Side-chain changes in a nanobody against a phage tail protein

The target was a phage tail protein from Bacteroidota, or possibly one domain of it. The site lay mainly across its beta strands, where small polar side chains mixed with hydrophobic ones, and extended into nearby loops.

Target sequence: MEIVYKIDGHDFKDYGVYVSASHGLIGGLKPKKRVEVEWDDCNGYQTDDTPMYFEARNISLNCFLKASGAAECIEKSEAFARLFYTASANVLTVSAGGKTLSYNVRLADAIDVQKTFAEGTMTAVFTLRLVEPEPSLPVVS

Starting binder, a nanobody of 115 residues: EVQLVESGGGLVQAGESLRLSCAASGSISEALLLGWYRQPPGKQREGVAAIQPFDYIQYAESVKGRFAISKANAKNTVYLQMNSLRPEDTAVYYCKVYINARNYWGQGTQVTVSS

The predicted pose of the binder on its target:
């Protein structure tokens, strides 16, 4: 089954980037601790009834970049990294089997591209670390 | 943290074979790079062979057809089969693993090929 990754509608494969493993996309949301309030002018205390929020989602994508030569490898690496240099959050989409999941993400760490060999390499690897600061919440009404 | 221990180096005559092993202390199944590098006497460390995702394998031109890199994920081990060894293959051979945004290097194993 083919999985398609895009940032702001830009397909990773158009930049020569392929994802070999992913972590944090499905499940694993940790709810924030609820606040309990005791008021001196009331008998008892009152729990915070605000909607449940989740801690930020951490996403890790293991990326392999292929290019036809060293110059293209550098060019594609820089072009891919620039997708994340926006003032606002990016939208990561992950599509498989006719379904698409969307995440509002920001770059958690700089993209540190590791060239396979020092000379003339046509490939590189990097771990793309993203954070979704405000994950989707279950709606309870 | 991953620790890497190379073994299998030694002194051999030209034309002979050696197999190097690199045992990792943790899983290598998600590694983005599993590689062998070497440092010949008086020279800079150079790439020899690497496995990348989707079974993408690269070799240095000087070793193509003579060396073969492989892995056994179940054993957390990377291998380098070195055939038809030449005196110019004399070097300290290092294992490298790039995983979880970290580079890990072994301490190296000496390979000496006498003419």

Every structure and binding effect described here was computed, so each is a plausible estimate and not a measurement. Residues were numbered sequentially along each chain, without an antibody numbering scheme.

In the starting model, all three of the binder's recognition loops (CDR1, CDR2 and CDR3) met the target, and its framework Tyr37 hydrogen-bonded to the backbone of target Thr116. Each trial altered the template, meaning the best design up to that point.

Trial 1. Binder leucine 32 was changed to tyrosine, and phenylalanine 54 to leucine. Leu32, in CDR1, had rested against target Asn62, Cys63, Val125 and Phe126, and Phe54, in CDR2, against target Tyr18, Ser20 and Phe64. The prediction was a much worse binder. No reliable pose emerged, so new contacts could not be read. Tyrosine may have crowded the strands, but the two changes could not be judged separately.

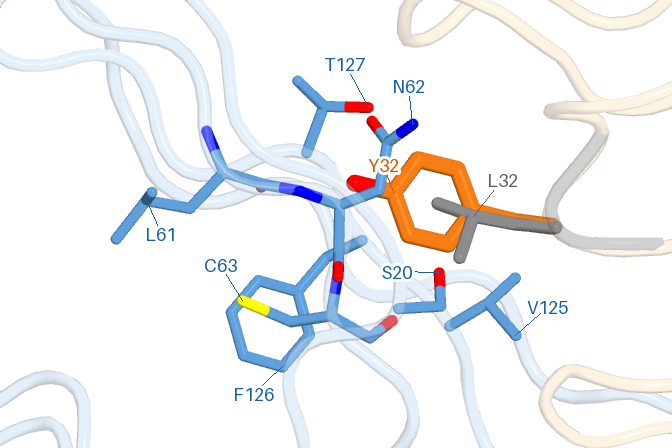
Leucine 32 to tyrosine, overlaid on the template's pose, with the old side chain gray, the new one orange and target residues, including Asn62, Cys63 and Val125, blue. Dashes in these pictures mark polar contacts in a single prediction; only those that persist from model to model count as bonds in the text.

Trial 2. In CDR3, tyrosine 98 was changed to threonine. Its ring had lain against target Gln114 and Val125. Predicted binding decreased sharply, and the variant could not be placed with confidence. Threonine kept a hydroxyl group but probably lacked the reach and broad face needed to cover that patch.

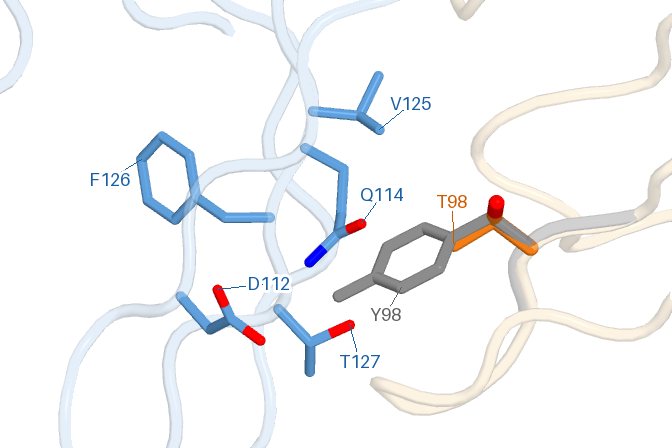
Tyrosine 98 to threonine, overlaid on the template's pose beside target Gln114 and Val125.

Trial 3. In CDR2, glutamine 52 was changed to serine, and phenylalanine 54 to tryptophan. Gln52 had touched target Phe64 and hydrogen-bonded to target Thr116 and Thr123, while Phe54 had covered target Tyr18, Ser20 and Phe64. Modelled affinity fell far below the template's, leaving no trustworthy contacts. Serine may have been too short, tryptophan too bulky, or both.

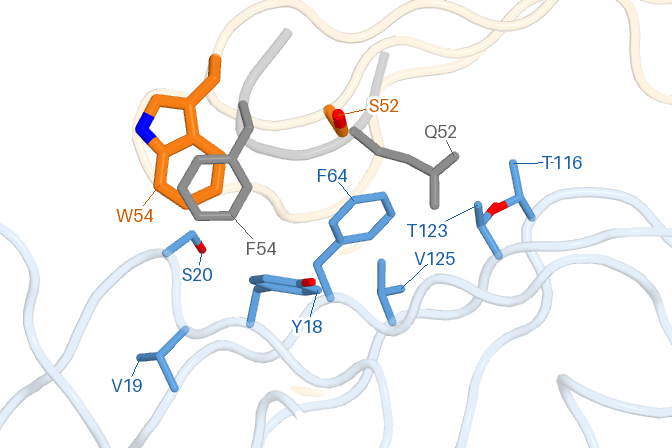
Glutamine 52 to serine and phenylalanine 54 to tryptophan, overlaid on the template's pose near target Tyr18, Phe64 and Thr123.

Trial 4. Glutamate 30 in CDR1 was changed to glycine, and asparagine 103 in CDR3 to aspartate. Glu30 had touched target Ala21 and hydrogen-bonded to target His23; Asn103 had hydrogen-bonded to target Gln114. The variant showed a large loss of predicted affinity, and its placement was uncertain. Glycine removed a bonding side chain, while aspartate traded a hydrogen-bond donor for a negative charge, and either could have mattered.

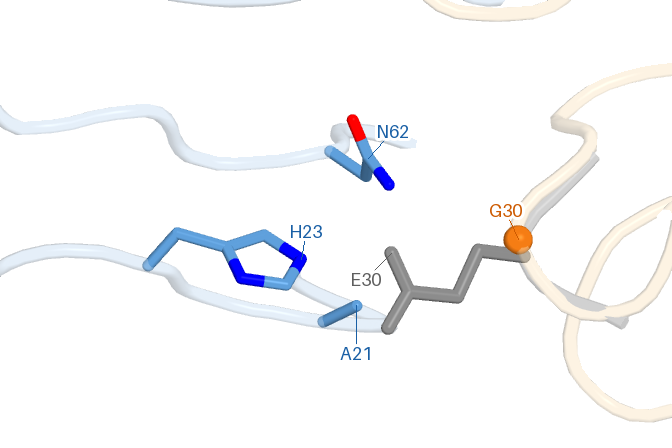
Glutamate 30 to glycine, overlaid on the template's pose near target Ala21 and His23.

Trial 5. Binder glutamine 58 was changed to phenylalanine, and asparagine 103 to tyrosine. Gln58, in CDR2, had leaned on target Phe117 and hydrogen-bonded to target Thr123, as Asn103 had to target Gln114. Together the changes severely impaired predicted binding, and no dependable pose remained. Large rings may have fitted poorly where amides had found polar partners, though neither change was tested alone.

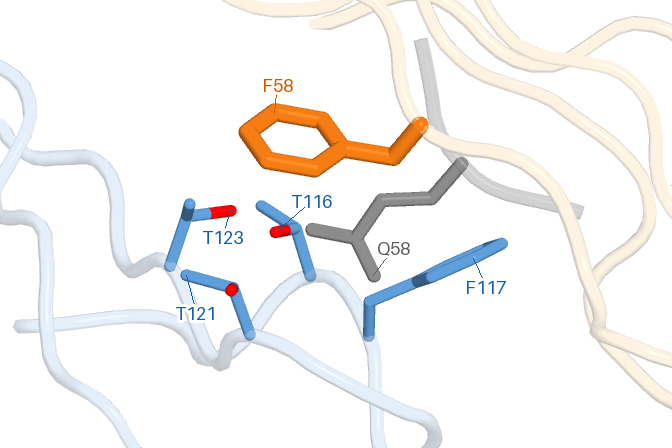
Glutamine 58 to phenylalanine, with target Phe117, Thr121 and Thr123.

Trial 6. In CDR2, tyrosine 56 was changed to arginine. The tyrosine had sat against target Phe64, Lys66 and Thr123. This made a far weaker binder in the model, with no convincing placement. Arginine would have brought a positive charge near target Lys66 while removing a flat ring, so both repulsion and lost packing were plausible causes.

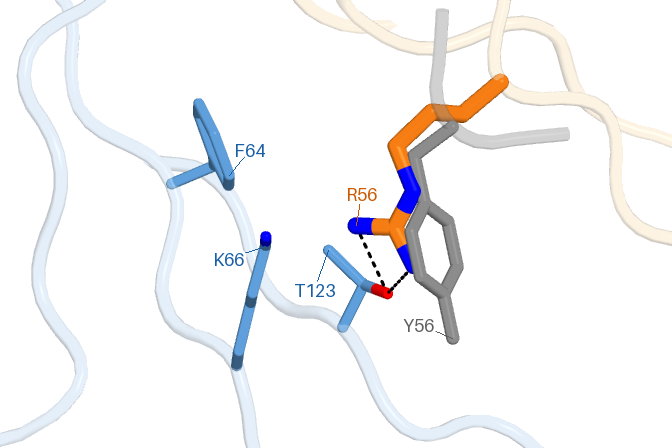
Tyrosine 56 to arginine, with target Phe64, Lys66 and Thr123.

Trial 7. Binder glutamine 52 was changed to serine, and tyrosine 56 to leucine. Both had touched target Phe64 and Thr123, with Gln52 also reaching target Thr116 and Tyr56 target Lys66. There was a large decrease in computed binding, and the new contacts were unresolved. Shortening two neighbouring side chains may have hollowed out the CDR2 face. Ser52 had now appeared in two poor variants, but never alone.

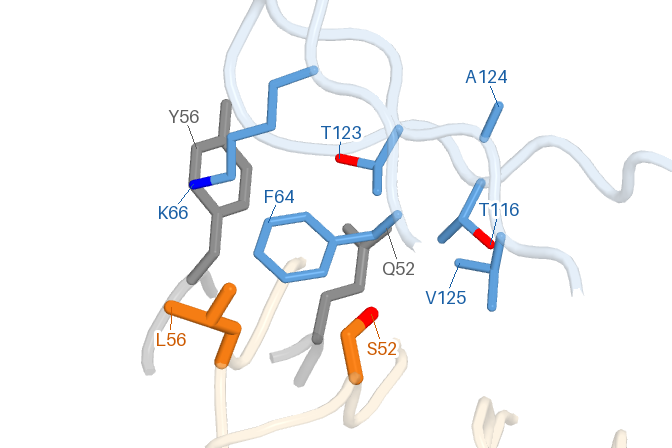
Glutamine 52 to serine and tyrosine 56 to leucine, with target Phe64, Lys66, Thr116 and Thr123.

Trial 8. In CDR3, tyrosine 98 was changed to glutamine, and alanine 101 to tyrosine. Tyr98 had covered target Gln114 and Val125, and Ala101 had met target Thr127. Expected affinity dropped steeply, and the pose became unreliable. Loss of the ring at 98 would fit trial 2, although a large residue at 101 could also have obstructed the approach.

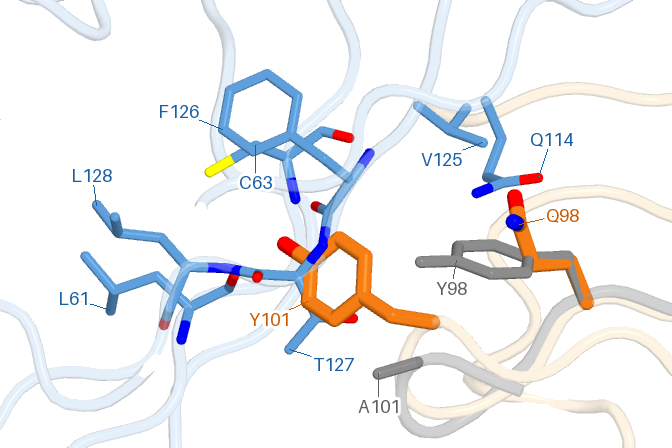
Tyrosine 98 to glutamine and alanine 101 to tyrosine, overlaid on the template's pose near target Gln114, Val125 and Thr127.

Trial 9. Binder leucine 32 was changed to alanine. The leucine had nestled among target Asn62, Cys63, Val125 and Phe126. The result was a heavy loss of predicted affinity, without a credible bound arrangement. A lone methyl group was probably too small to fill the space over the strands and shield it from water.

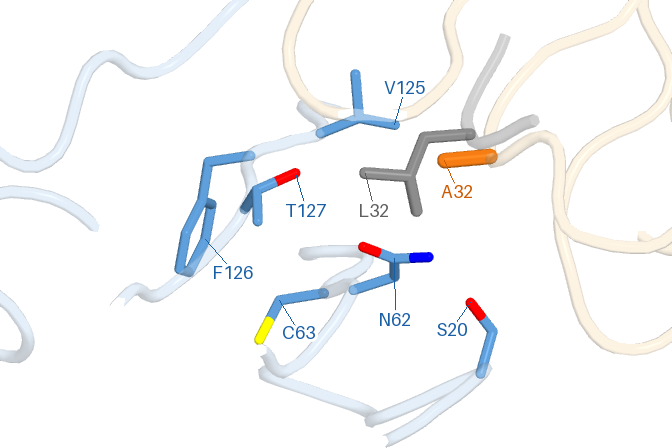
Leucine 32 to alanine, with target Asn62, Cys63, Val125 and Phe126.

Trial 10. Binder phenylalanine 54 was changed to leucine, this time alone. Its ring had spanned target Tyr18, Ser20 and Phe64. The change greatly weakened modelled binding and left the contacts uncertain. Hydrophobic character alone seemed insufficient here, perhaps because branched leucine had an unsuitable shape. This change could also have accounted for trial 1 without any contribution from binder Tyr32.

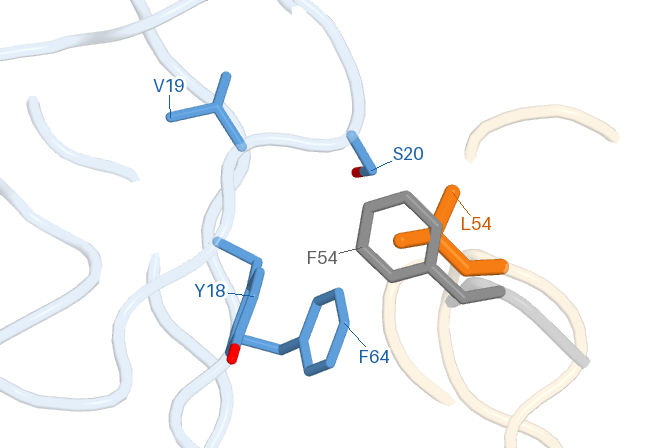
Phenylalanine 54 to leucine, with target Tyr18, Ser20 and Phe64.

Trial 11. Binder phenylalanine 54 was changed to tyrosine, and tyrosine 98 to arginine. The former had touched target Tyr18, Ser20 and Phe64, the latter target Gln114 and Val125. A much poorer binder was predicted, with no secure pose. Replacing the ring at 98 with a charged chain was the more drastic step chemically, but the added hydroxyl at 54 could not be excluded as a cause.

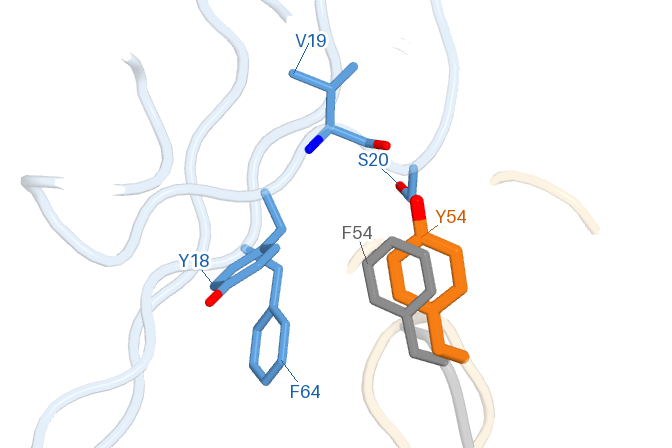
Phenylalanine 54 to tyrosine, overlaid on the template's pose near target Tyr18, Ser20 and Phe64.

Trial 12. In CDR2, proline 53 was changed to serine. The proline had pressed against target Ser20 and Phe64. Computed binding decreased greatly, and no firm placement was found. Proline both restricts the backbone and offers a nonpolar surface, so serine may have loosened the loop as well as its packing.

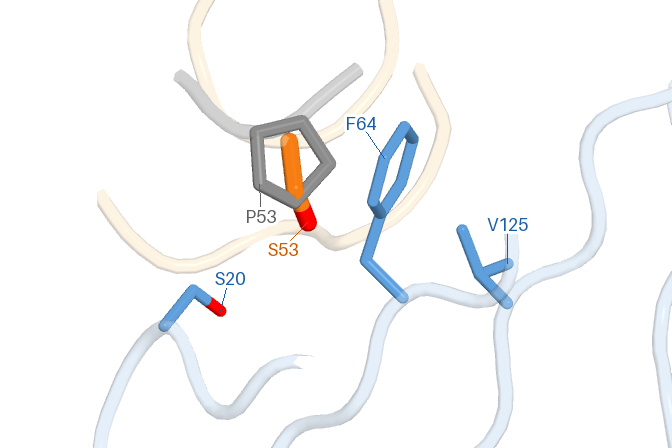
Proline 53 to serine, with target Ser20, Phe64 and Val125.

Trial 13. Binder phenylalanine 54 was changed to methionine, and tyrosine 98 to arginine. Phe54 had contacted target Tyr18, Ser20 and Phe64, and Tyr98 target Gln114 and Val125. Predicted affinity fell a long way, so the starting design remained the template. The contacts could not be trusted. Every variant lacking Tyr98 had fared badly, which cast suspicion on the arginine without isolating it.

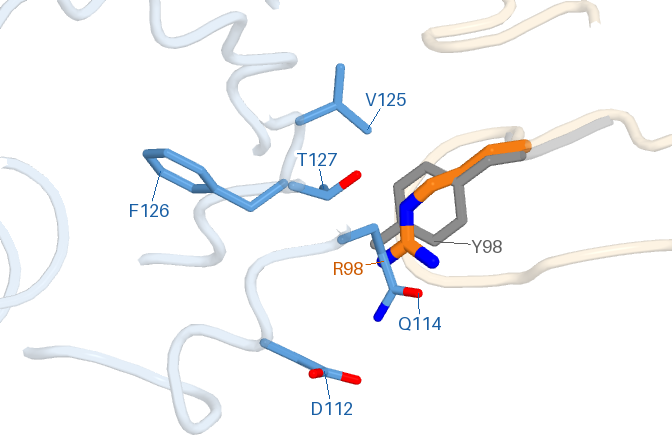
Tyrosine 98 to arginine, overlaid on the template's pose near target Asp112, Gln114 and Val125.

Trial 14. Binder glutamine 52 was changed to phenylalanine, and phenylalanine 54 to methionine. Gln52 had touched target Phe64 and hydrogen-bonded to target Thr116 and Thr123; Phe54 had covered target Tyr18, Ser20 and Phe64. The pair brought a gain in predicted affinity, and this variant became the template. Phe52 lay against target Thr116, Thr123 and Val125, while Met54 touched only target Phe64. Binder Tyr56 gained a hydrogen bond to target Thr123, and binder Gln58 one to the backbone of target Thr121, although binder Leu32 lost contact with target Phe126. Threonines carry methyl groups as well as hydroxyls, so burying them under a ring may have repaid the glutamine's lost bonds. Flexible methionine may have accommodated the shift, but neither change could be credited alone.

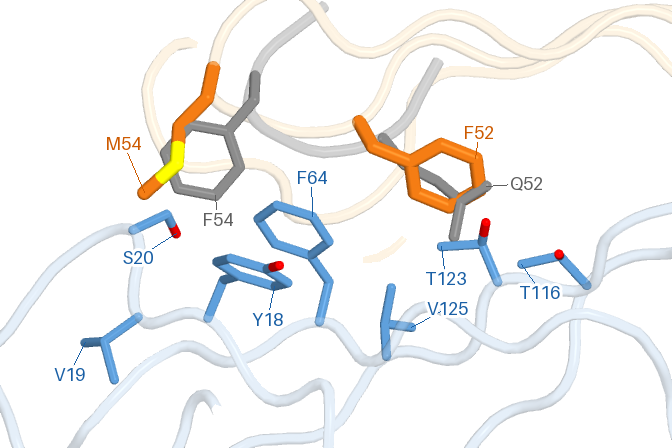
Glutamine 52 to phenylalanine and phenylalanine 54 to methionine, with target Phe64, Thr116, Thr123 and Val125.

Trial 15. On the template carrying Phe52 and Met54, leucine 32 was changed to phenylalanine. The leucine had touched target Asn62, Cys63 and Val125. The change badly impaired expected binding and was discarded. No reliable pose was available, but a rigid ring was plausibly too large for the space between CDR1 and the strands.

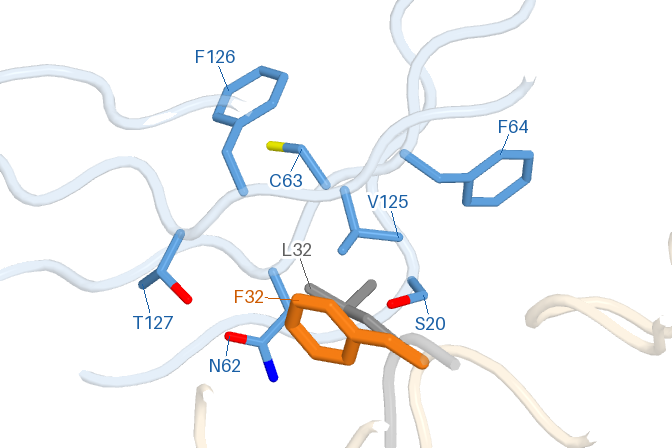
Leucine 32 to phenylalanine, with target Asn62, Cys63, Phe64 and Val125.

Trial 16. On the same template, leucine 32, lying against target Asn62, Cys63 and Val125, was changed to valine. The prediction was a better binder, and the change was kept. Val32 still met target Asn62 and Val125 but exchanged target Cys63 for Phe64. Binder Tyr98 now also touched target Phe126 and hydrogen-bonded to both the backbone and side chain of target Thr127. Valine may have preserved enough hydrophobic filling while leaving room for Tyr98 to settle against the strand.

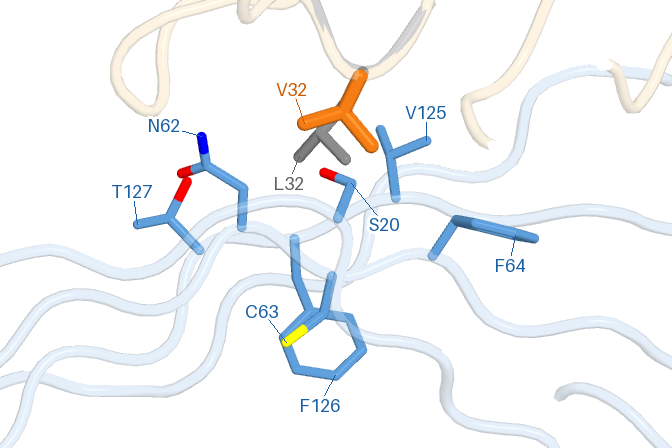
Leucine 32 to valine, with target Asn62, Phe64, Val125 and Thr127.

The best design overall carried leucine 32 to valine, glutamine 52 to phenylalanine and phenylalanine 54 to methionine. It was predicted to bind far better than the starting design, though confidence in its modelled interface was only moderate.

Final sequence: EVQLVESGGGLVQAGESLRLSCAASGSISEAVLLGWYRQPPGKQREGVAAIFPMDYIQYAESVKGRFAISKANAKNTVYLQMNSLRPEDTAVYYCKVYINARNYWGQGTQVTVSS

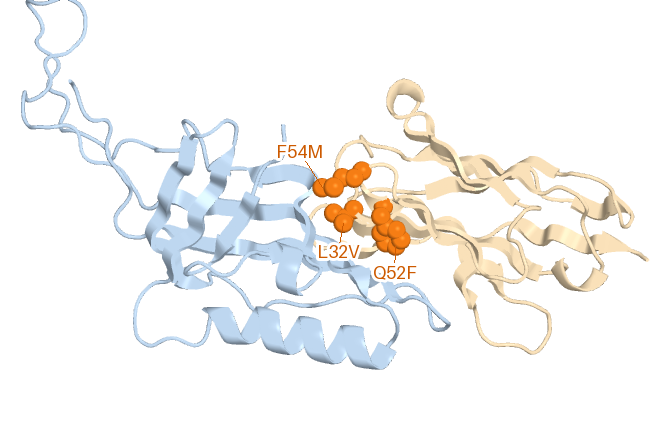
The whole final complex, with the target pale blue, the binder pale orange and the side chains that differ from the start as orange spheres.

The predictions favored a binder that covered target Phe64, Thr116, Thr123 and Val125 with closely fitted nonpolar and aromatic side chains. At binder position 32 they favored a modest branched residue: valine surpassed leucine, while alanine and phenylalanine each did far worse than leucine. In CDR2 they favored Phe52 paired with Met54, alongside rigid Pro53 and aromatic Tyr56. In CDR3 they favored Tyr98, which offered both a ring for packing and hydrogen bonds to target Thr127.

Around that core, the favored design kept polar links from binder Glu30, Tyr37, Gln58 and Asn103 to target His23, Thr116, Thr123 and Gln114, respectively, although none of these binder residues was tested alone. The predictions argued most directly against threonine at binder position 98, serine at 53, leucine at 54 and arginine at 56, beside target Lys66, each of which was very costly by itself in the starting design.